The part of the target that this binder covers is mostly a greasy helical surface, lined with isoleucine and phenylalanine. Polar side chains, an acidic residue and a short loop sit around it. The target is a STAS/SEC14 domain-containing protein from Maribacter sp., and the binder is a 65-residue minibinder that meets it with its first two helices. Everything here is computed: the structures are model-built, and each effect on binding is a prediction scored from those models, not a measurement. Whether any of these designs binds in reality is unknown.

Target sequence: MSIAIKHKVFKDFLRVEFKGKRTPGEELEEGIAAWKQVADMARNTNLNRIMVVSRVKGRLPAESAFNITQSLDIIGWQVDFIIAGVVPDKIAFTNLSIFETIMQNLGYEGKIFEQEGDAKKWLLSI

Starting binder sequence: SRRALLRQIAYVVVMQAGDEEHNERLVRMFTRALAPPDEPREFARELRRVVRRVRREVRRAGIPQ

Predicted starting complex, target first:
């Protein structure tokens, strides 16, 4: 009843998919745990190009998104990671775009996209 | 641009559909993260104005919340 994680290892990048439904009131803790798993997968596979497709249902409160972004060090996010986030839901995409900016200001490279094809193209062109 | 950034933040704040206390917490939060170090009070003041403007626009457009 939380965030379920699937992954697939490609030659040049790690593809992760988030599914499931957020537990109201636990969005921050669930998010930190999910992103810790992604960072661990990237390290364990020796891949620094990461695509994360989010199909999770339920709203992510702005404070939770902010605090997750401010917790990238605790999450174990590395500065050499390059992330392409795929957020197919237009409302969610719009609400998350400012956190892309905050992440970049913290020195991490990443970008969000509505479409997986665009994300893959960008991720592999860098 | 500064104007585009402020509108982006304001949209996030408005779409949370919170009360004034909640909105003020979000304004302080984003100001801490994004304001230039030499003008945080002015950034927050501008952000509050843009939040009010975006809220009116959202209501006029009939968008829920």
């Amino acid at each position: 009843m939380s965030i379920a994680i699937k992954h697939k290892v490609f030659k040049d990048f790690l593809r992760v998919e988030f599914k499931g439904k957020r537990t109201p009131g636990e969005e921050l803790e669930e998010g930190i745990a999910a992103w810790k798993q992604v960072a661990d997968m990237a390290r364990n596979t020796n891949l620094n190009r990461i695509m994360v497709v989010s199909r999770v249902k339920g709203r992510l409160p702005a404070e939770s998104a902010f605090n997750i972004t401010q917790s990238l060090d605790i999450i174990g996010w590395q500065v050499d990671f390059i992330i392409a986030g795929v957020v197919p839901d237009k409302i969610a995409f719009t609400n998350l775009s400012i956190f892309e900016t905050i992440m970049q200001n913290l020195g991490y490279e990443g970008k969000i996209f509505e479409q997986e094809g665009d994300a893959k193209k960008w991720l592999l062109s860098i | 641009s500064r104007r585009a950034l402020l509108r982006q933040i304001a949209y996030v704040v408005v779409m949370q559909a919170g009360d004034e206390e909640h909105n003020e917490r979000l304004v302080r939060m984003f100001t801490r993260a994004l304001a230039p170090p030499d003008e945080p009070r002015e950034f927050a003041r501008e952000l509050r104005r843009v939040v009010r403007r975006v809220r009116r626009e959202v209501r006029r457009a009939g968008i829920p919340q």

On the target, the residues that matter are Arg59 to Pro61 in a loop, and Ala62, Glu63, Phe66, Gln70 and the stretch from Ile91 to Asn105 in helices. Each mutant below is compared with the working design, which begins as the starting sequence and changes only when a mutant replaces it.

The first mutant changes Ala33 to Ile. Ala33 sits in the binder's helix 2, where its small side chain packs against the target's Phe66. The mutant ranks lower than the working design, which stays as it was. Ile33 still touches Phe66 and also reaches the target's Ile102, so contact is gained, not lost. A likely reason is size: the larger side chain may crowd a spot that suits alanine.

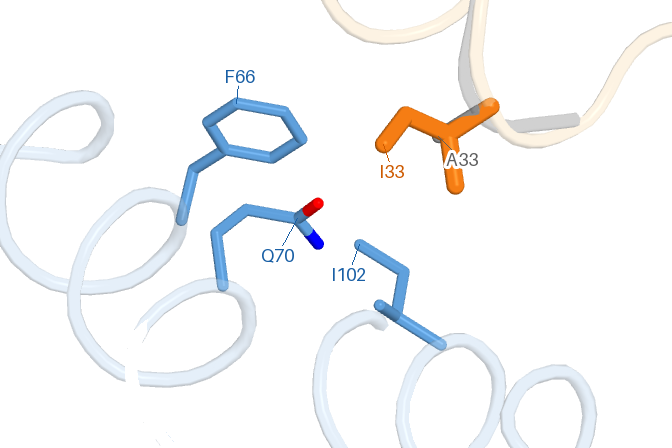
Ala33 to Ile beside the target's Phe66, Gln70 and Ile102, with the old side chain in gray, the new one in orange and the target's residues in blue. Dashes in these pictures mark polar contacts in a single prediction; some don't hold up in repeat predictions, and the text doesn't count them.

The next mutant carries two changes, Met15 to Leu and Phe30 to Arg. Met15, in helix 1, uses its backbone to hydrogen-bond with the target's Arg59. Phe30, in helix 2, packs against the target's Ile98, Phe99 and Ile102. Predicted affinity falls sharply, and neither change is kept. The model gives no placement reliable enough to read new contacts from. Putting a positive charge among greasy residues probably hurts, though the pair leaves each change's share unknown.

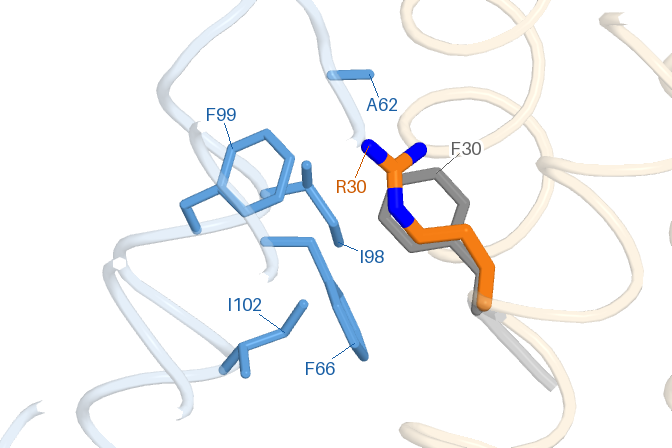
Phe30 to Arg, laid onto the earlier design's pose, near the target's Ala62, Phe66, Ile98, Phe99 and Ile102.

Phe30 to Glu then tests the same helix 2 position alone, with the phenylalanine again starting out against Ile98, Phe99 and Ile102 of the target. The modelled interface deteriorates badly, and Phe30 stays. Once more the binder cannot be placed with confidence, so there are no new contacts to report. The plausible explanation is that a negative charge, like a positive one, is poorly suited to this oily surface.

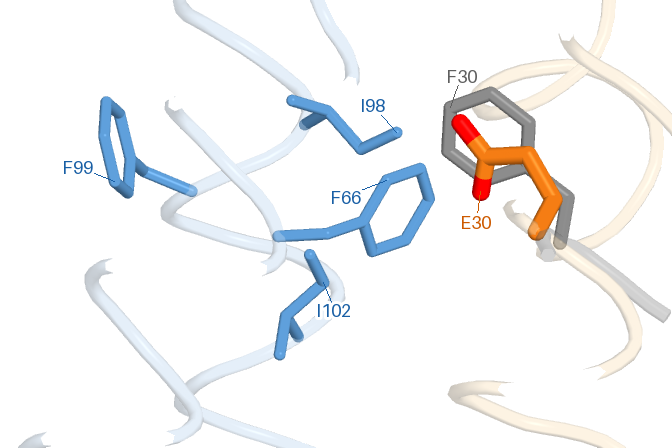
Phe30 to Glu, with the target's Phe66, Ile98, Phe99 and Ile102.

Two helix 2 residues change together in the following mutant: His22 to Ser and Leu26 to Phe. Both face the target's Glu63, which His22 hydrogen-bonds and Leu26 packs against. The mutant ranks lower, so the working design is unchanged. Ser22 makes no lasting contact with the target. Phe26 keeps Glu63 and adds Ala62, while the binder's Val12 loses its packing on the target's Asn95. The lost hydrogen bond may be part of the cost, but the two changes cannot be separated.

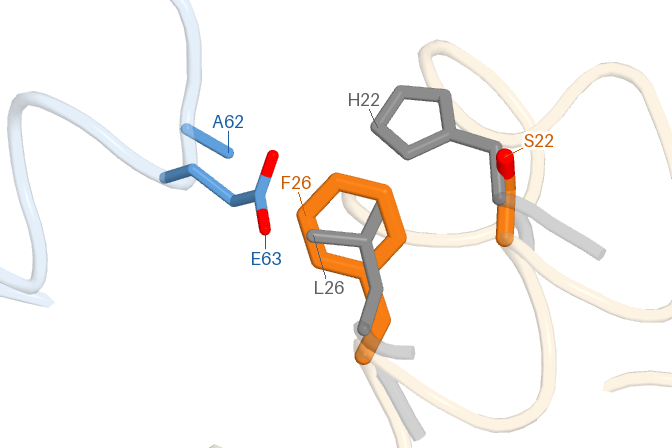
Leu26 to Phe and His22 to Ser, facing the target's Ala62 and Glu63.

Phe30 to Tyr comes next, paired with Leu34 to Ile. The two residues are neighbours on helix 2: Phe30 covers the target's Ile98, Phe99 and Ile102, and Leu34 packs on Ile98 and Ile102. Predicted affinity drops a long way, and both original residues remain. No trustworthy pose comes out of the model. These are small changes on paper, one adding a hydroxyl and the other altering the shape of a greasy side chain, so the patch may be sensitive to both polarity and shape. Which change does the damage is not known.

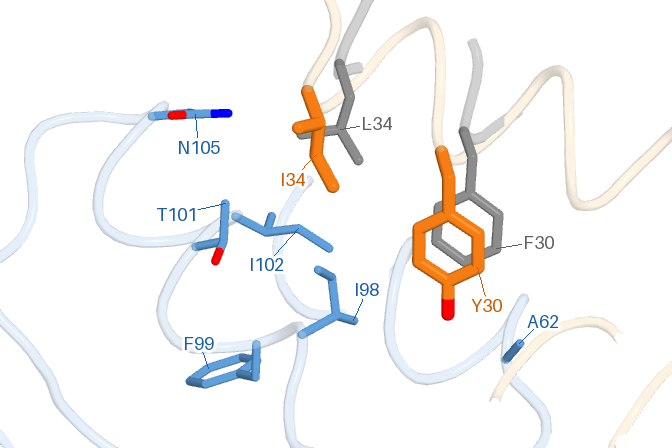
Leu34 to Ile and Phe30 to Tyr, near the target's Ala62, Ile98, Phe99, Thr101, Ile102 and Asn105.

The next mutant combines Gln16 to Met with Gln65 to Trp. Gln16 lies in helix 1, where its side chain hydrogen-bonds to the backbone of the target's Ala62 and also packs on that residue. Gln65 is the last residue of the binder, in a loop, with no steady contact to the target. The mutant ranks far lower and is dropped. Its contacts cannot be read, because the predicted placement is too uncertain. Methionine cannot replace the hydrogen bond made by the glutamine side chain, which may matter here, but the tryptophan could also contribute.

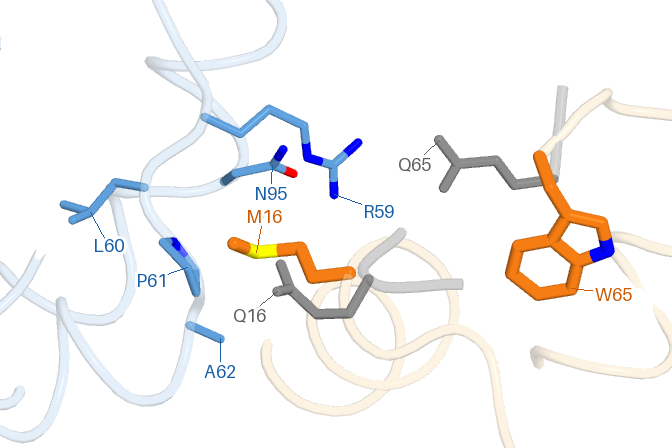
Gln16 to Met and Gln65 to Trp, with the target's Arg59, Leu60, Pro61, Ala62 and Asn95.

Tyr11 to Gln and Phe30 to Val are then made together. Tyr11, in helix 1, packs on the target's Thr94, while Phe30 in helix 2 holds its usual place over Ile98, Phe99 and Ile102. The modelled interface deteriorates severely, and the working design stands. Again there is no dependable pose to examine. Both changes remove an aromatic ring, and valine is much smaller than phenylalanine, so lost greasy surface is a reasonable guess, with the blame unassigned between them.

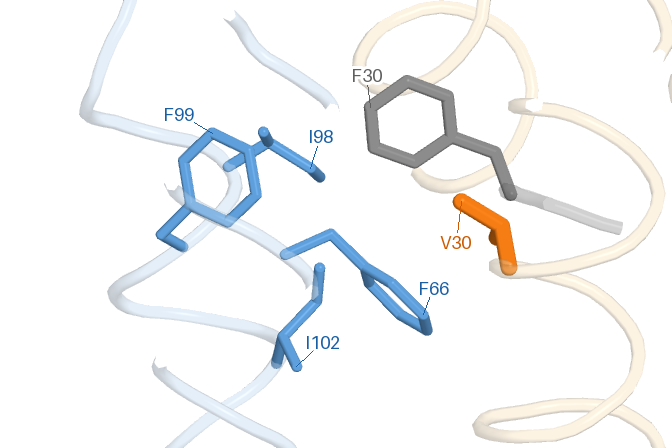
Phe30 to Val, with the target's Phe66, Ile98, Phe99 and Ile102.

Leu34 to Arg is a single change in helix 2, at the residue that packs on the target's Ile98 and Ile102. Predicted affinity falls steeply, and Leu34 is retained. Arg34 only grazes Ile98, Thr101, Ile102 and Asn105. Elsewhere, Met15 now packs on the target's Asn95 and the backbone of Gln16 hydrogen-bonds with Arg59, but the binder's Arg25 loses its salt bridge with Glu63. The likeliest problem is a charged side chain where a greasy one had been.

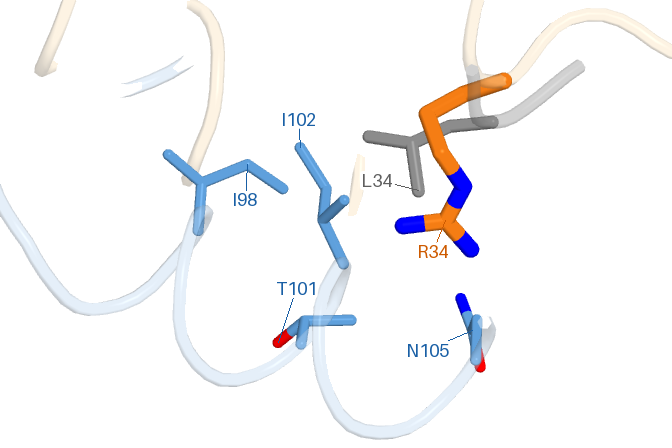
Leu34 to Arg, near the target's Ile98, Thr101, Ile102 and Asn105.

Arg28 to Ala changes a helix 2 residue that has no steady contact with the target. The mutant ranks about level with the working design, which keeps its arginine. Ala28 makes no steady contact either, so the flat result fits a position that takes little part in the interface.

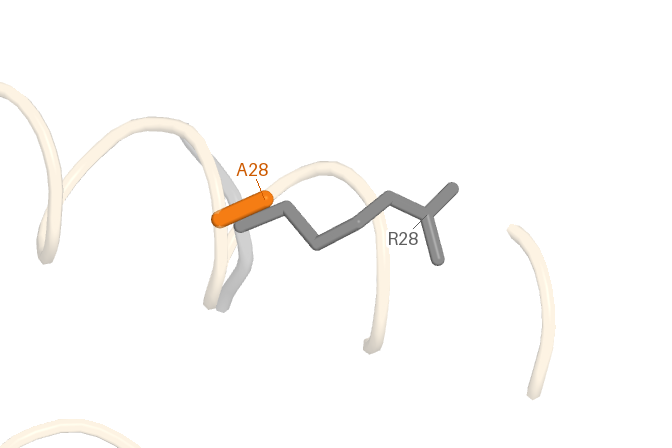
Arg28 to Ala, with no target residue close enough to be drawn.

Gln16 to Asn returns to helix 1, and to the side chain that both packs on the target's Ala62 and hydrogen-bonds to its backbone. This time the mutant ranks higher, and Asn16 becomes part of the working design. Asn16 keeps both contacts with Ala62 and adds a hydrogen bond with the target's Arg59, although the salt bridge between the binder's Arg25 and Glu63 is lost. Asparagine has the same amide group as glutamine on a shorter side chain, which may simply fit better here.

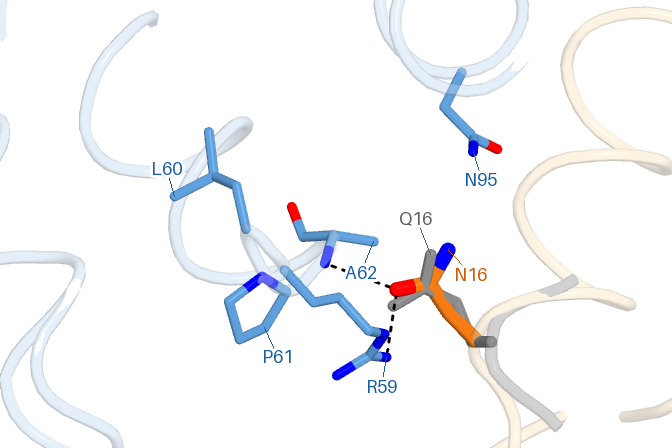
Gln16 to Asn, with the target's Arg59, Leu60, Pro61, Ala62 and Asn95.

With Asn16 in place, Gln8 to Asn and Met29 to Gln are tried as a pair. Gln8, in helix 1, hydrogen-bonds with the target's Ser97 and packs on Ile98. Met29, in helix 2, packs on Glu63 and Phe66. The modelled interface becomes much worse, and neither change is carried forward. Asn8 loses its steady contacts, and Gln29 keeps only Phe66. The salt bridge from Arg25 to Glu63 returns, yet it does not rescue the mutant. Asparagine may be too short to do glutamine's work at position 8, but the polar residue at 29 may be costly too.

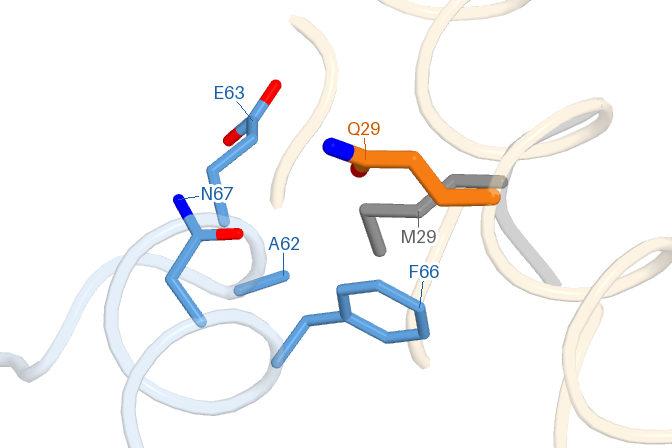
Met29 to Gln, with the target's Ala62, Glu63, Phe66 and Asn67.

Another pair follows: Tyr11 to Phe and Arg49 to Pro. Tyr11 packs on the target's Thr94 from helix 1, while Arg49 sits in helix 3, without steady contact to the target. Predicted affinity rises, and both changes join Asn16 in the working design. Phe11 still packs on Thr94 and now reaches Asn95 as well. Pro49, like the arginine before it, touches nothing on the target. Losing the tyrosine's hydroxyl may help the ring settle, but the gain belongs to the pair, and no mutant tests either change alone.

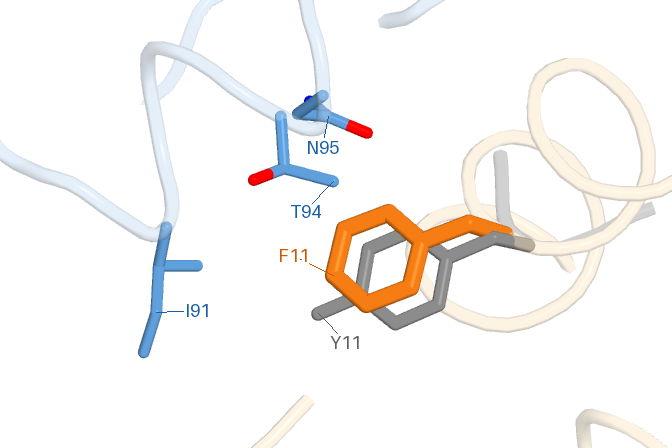
Tyr11 to Phe, with the target's Ile91, Thr94 and Asn95.

Phe30 to Trp brings a larger aromatic ring to the helix 2 position that packs on the target's Ile98, Phe99 and Ile102. The mutant ranks far lower, and Phe30 stays. Trp30 keeps all three contacts and even adds Phe66, so the contact list does not account for the fall. Size is the natural suspect: tryptophan may be too bulky for the space phenylalanine fills.

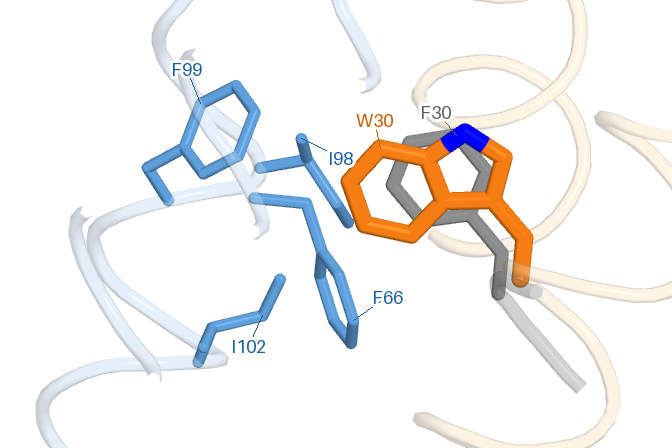
Phe30 to Trp, with the target's Phe66, Ile98, Phe99 and Ile102.

Val14 to Ala, in helix 1, is combined with Thr31 to Val, in helix 2. Neither original residue has a steady contact with the target. The modelled interface deteriorates, so both residues are kept. The replacements also touch nothing steadily, and the Arg25 salt bridge with Glu63 actually reappears. Nothing in the contacts explains the loss.

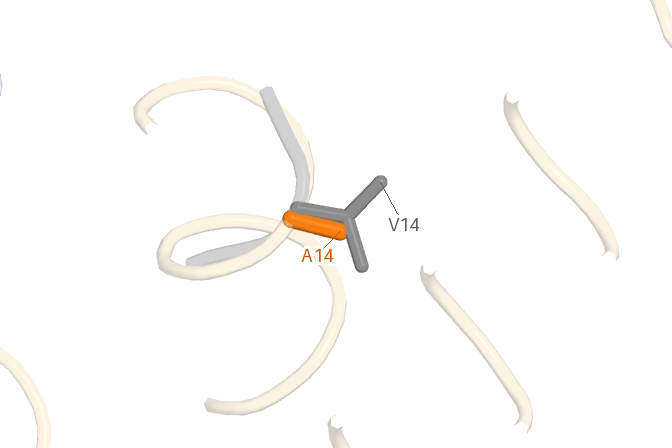
Val14 to Ala, with no target residue close enough to be drawn.

Arg28 to Ala is now repeated in the updated working design, where Arg28 in helix 2 still lacks a steady target contact. Predicted affinity is essentially unchanged, and the arginine stays. Ala28 is equally idle, consistent with a position that matters little to the interface.

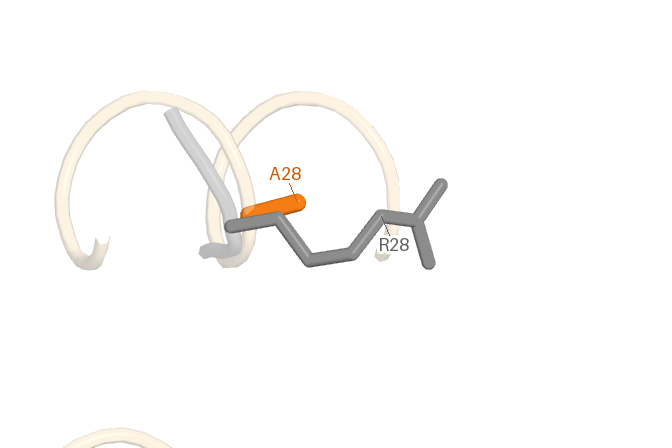
Arg28 to Ala in the updated working design, with no target residue close enough to be drawn.

Ile9 to Leu is a subtle swap in helix 1, where Ile9 packs on the target's Ile98. The mutant ranks lower, and Ile9 remains. Leu9 packs on the same residue, so the contact list shows no difference. The two side chains have the same number of atoms but different shapes, and a slightly poorer fit is a tentative explanation.

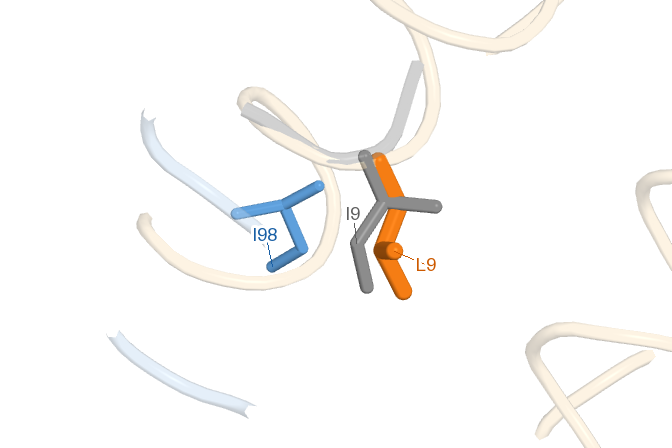
Ile9 to Leu, against the target's Ile98.

Glu20 to Pro and Asp38 to Gly change two residues away from the target, the first in helix 2 and the second in a loop. Neither has a steady contact to lose. The pair ranks about even with the working design, which is left alone. Pro20 and Gly38 do not touch the target steadily, though Phe30 now also packs on Phe66. That extra contact brings no clear predicted benefit.

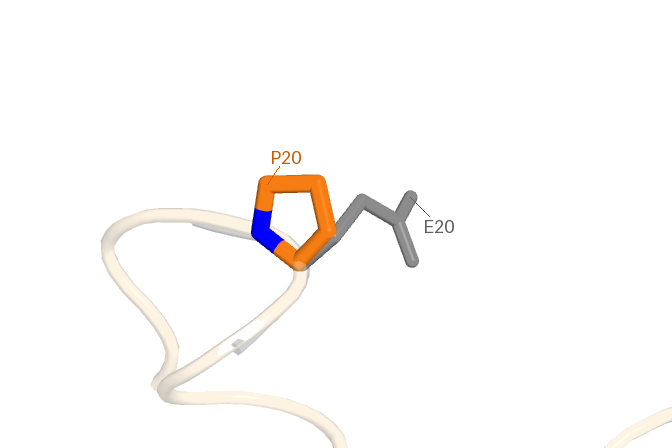
Glu20 to Pro, with no target residue close enough to be drawn.

Leu26 to Ile and Leu34 to Met both fall in helix 2. Leu26 packs on the target's Glu63, and Leu34 on Ile98 and Ile102. Predicted affinity falls heavily, and both leucines stay. Ile26 still packs on Glu63, while Met34 keeps its two isoleucines and gains Thr101. Since no listed contact is lost, the shape of these greasy side chains may be what counts, but the pair does not show which position is responsible.

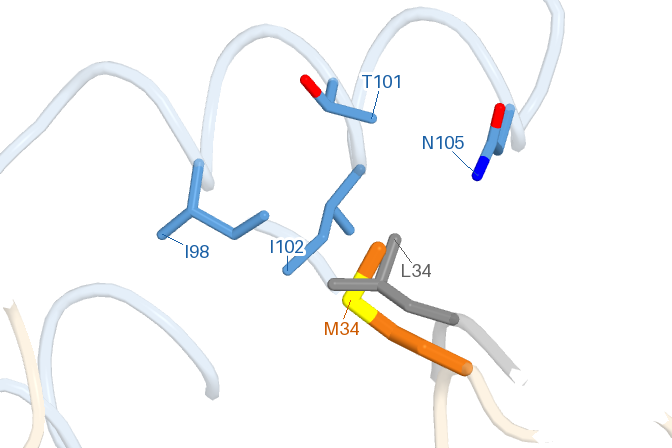
Leu34 to Met, near the target's Ile98, Thr101, Ile102 and Asn105.

Val12 to Ile adds one carbon to a helix 1 residue that, in the working design, packs on the target's Asn95 and Phe99. The mutant ranks far lower, and Val12 is kept. Ile12 holds on to Asn95 but exchanges Phe99 for Ile98, and the neighbouring Phe11 loses its packing on Asn95. The extra bulk probably disturbs a close fit.

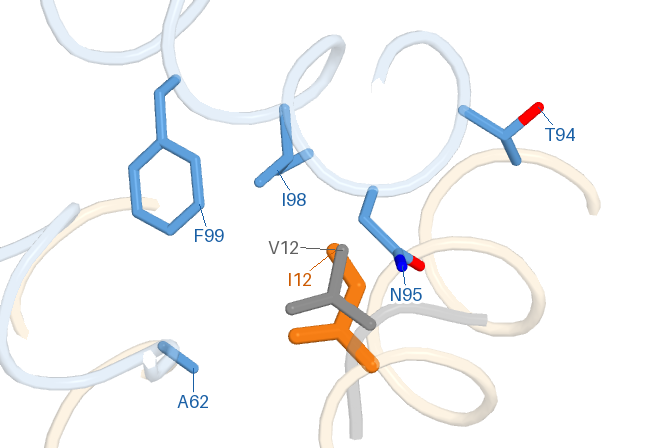
Val12 to Ile, with the target's Ala62, Thr94, Asn95, Ile98 and Phe99.

The best design overall is therefore the starting sequence with Gln16 to Asn, Tyr11 to Phe and Arg49 to Pro. It ranks higher than the start, and its interface is modelled with confidence. In this final model Asn16 still holds Ala62, but its other hydrogen bond goes to the target's Asn95 instead of Arg59.

Final binder sequence: SRRALLRQIAFVVVMNAGDEEHNERLVRMFTRALAPPDEPREFARELRPVVRRVRREVRRAGIPQ

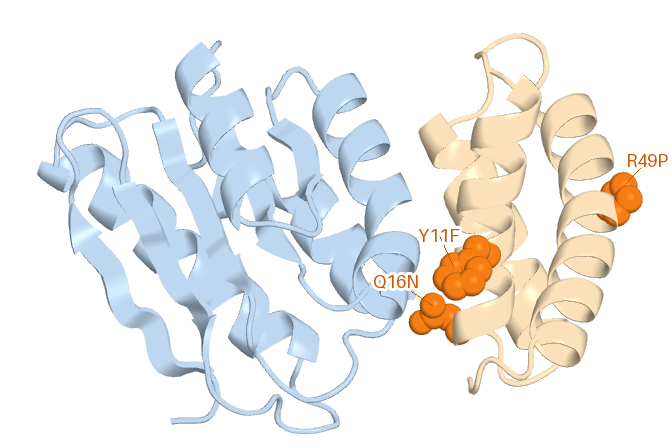
The whole final complex, with the target in pale blue, the binder in pale orange and the side chains that differ from the start as orange spheres.

What does this target want from a binder? The predictions favor a greasy core in helix 2, with Phe30 and Leu34 over the target's Ile98 and Ile102. At position 30, glutamate and tryptophan each fail badly alone, so the site seems to want an uncharged aromatic ring no larger than phenylalanine. Arginine, tyrosine and valine also do badly there, but always alongside another change. At position 34, arginine is clearly unfavorable alone, while isoleucine and methionine fail only in pairs, so leucine is the safe choice.

Around that core, compact residues are favored: alanine at 33 near Phe66, valine at 12 near Asn95 and Phe99, and isoleucine at 9 against Ile98. Larger or reshaped side chains lose ground there, even when they keep or add contacts.

Position 16 favors a short amide that can hydrogen-bond to the backbone of Ala62. Phenylalanine at 11 looks promising beside Thr94 and Asn95, though its gain is shared with Pro49. Keeping Gln8 near Ser97, and His22, Leu26 and Met29 around Glu63, is sensible but less certain, because those positions were changed only in pairs. Arg28 appears free to vary. The main things to avoid are charge on the greasy patch, added bulk where the fit is close, and the assumption that more contacts mean stronger predicted binding.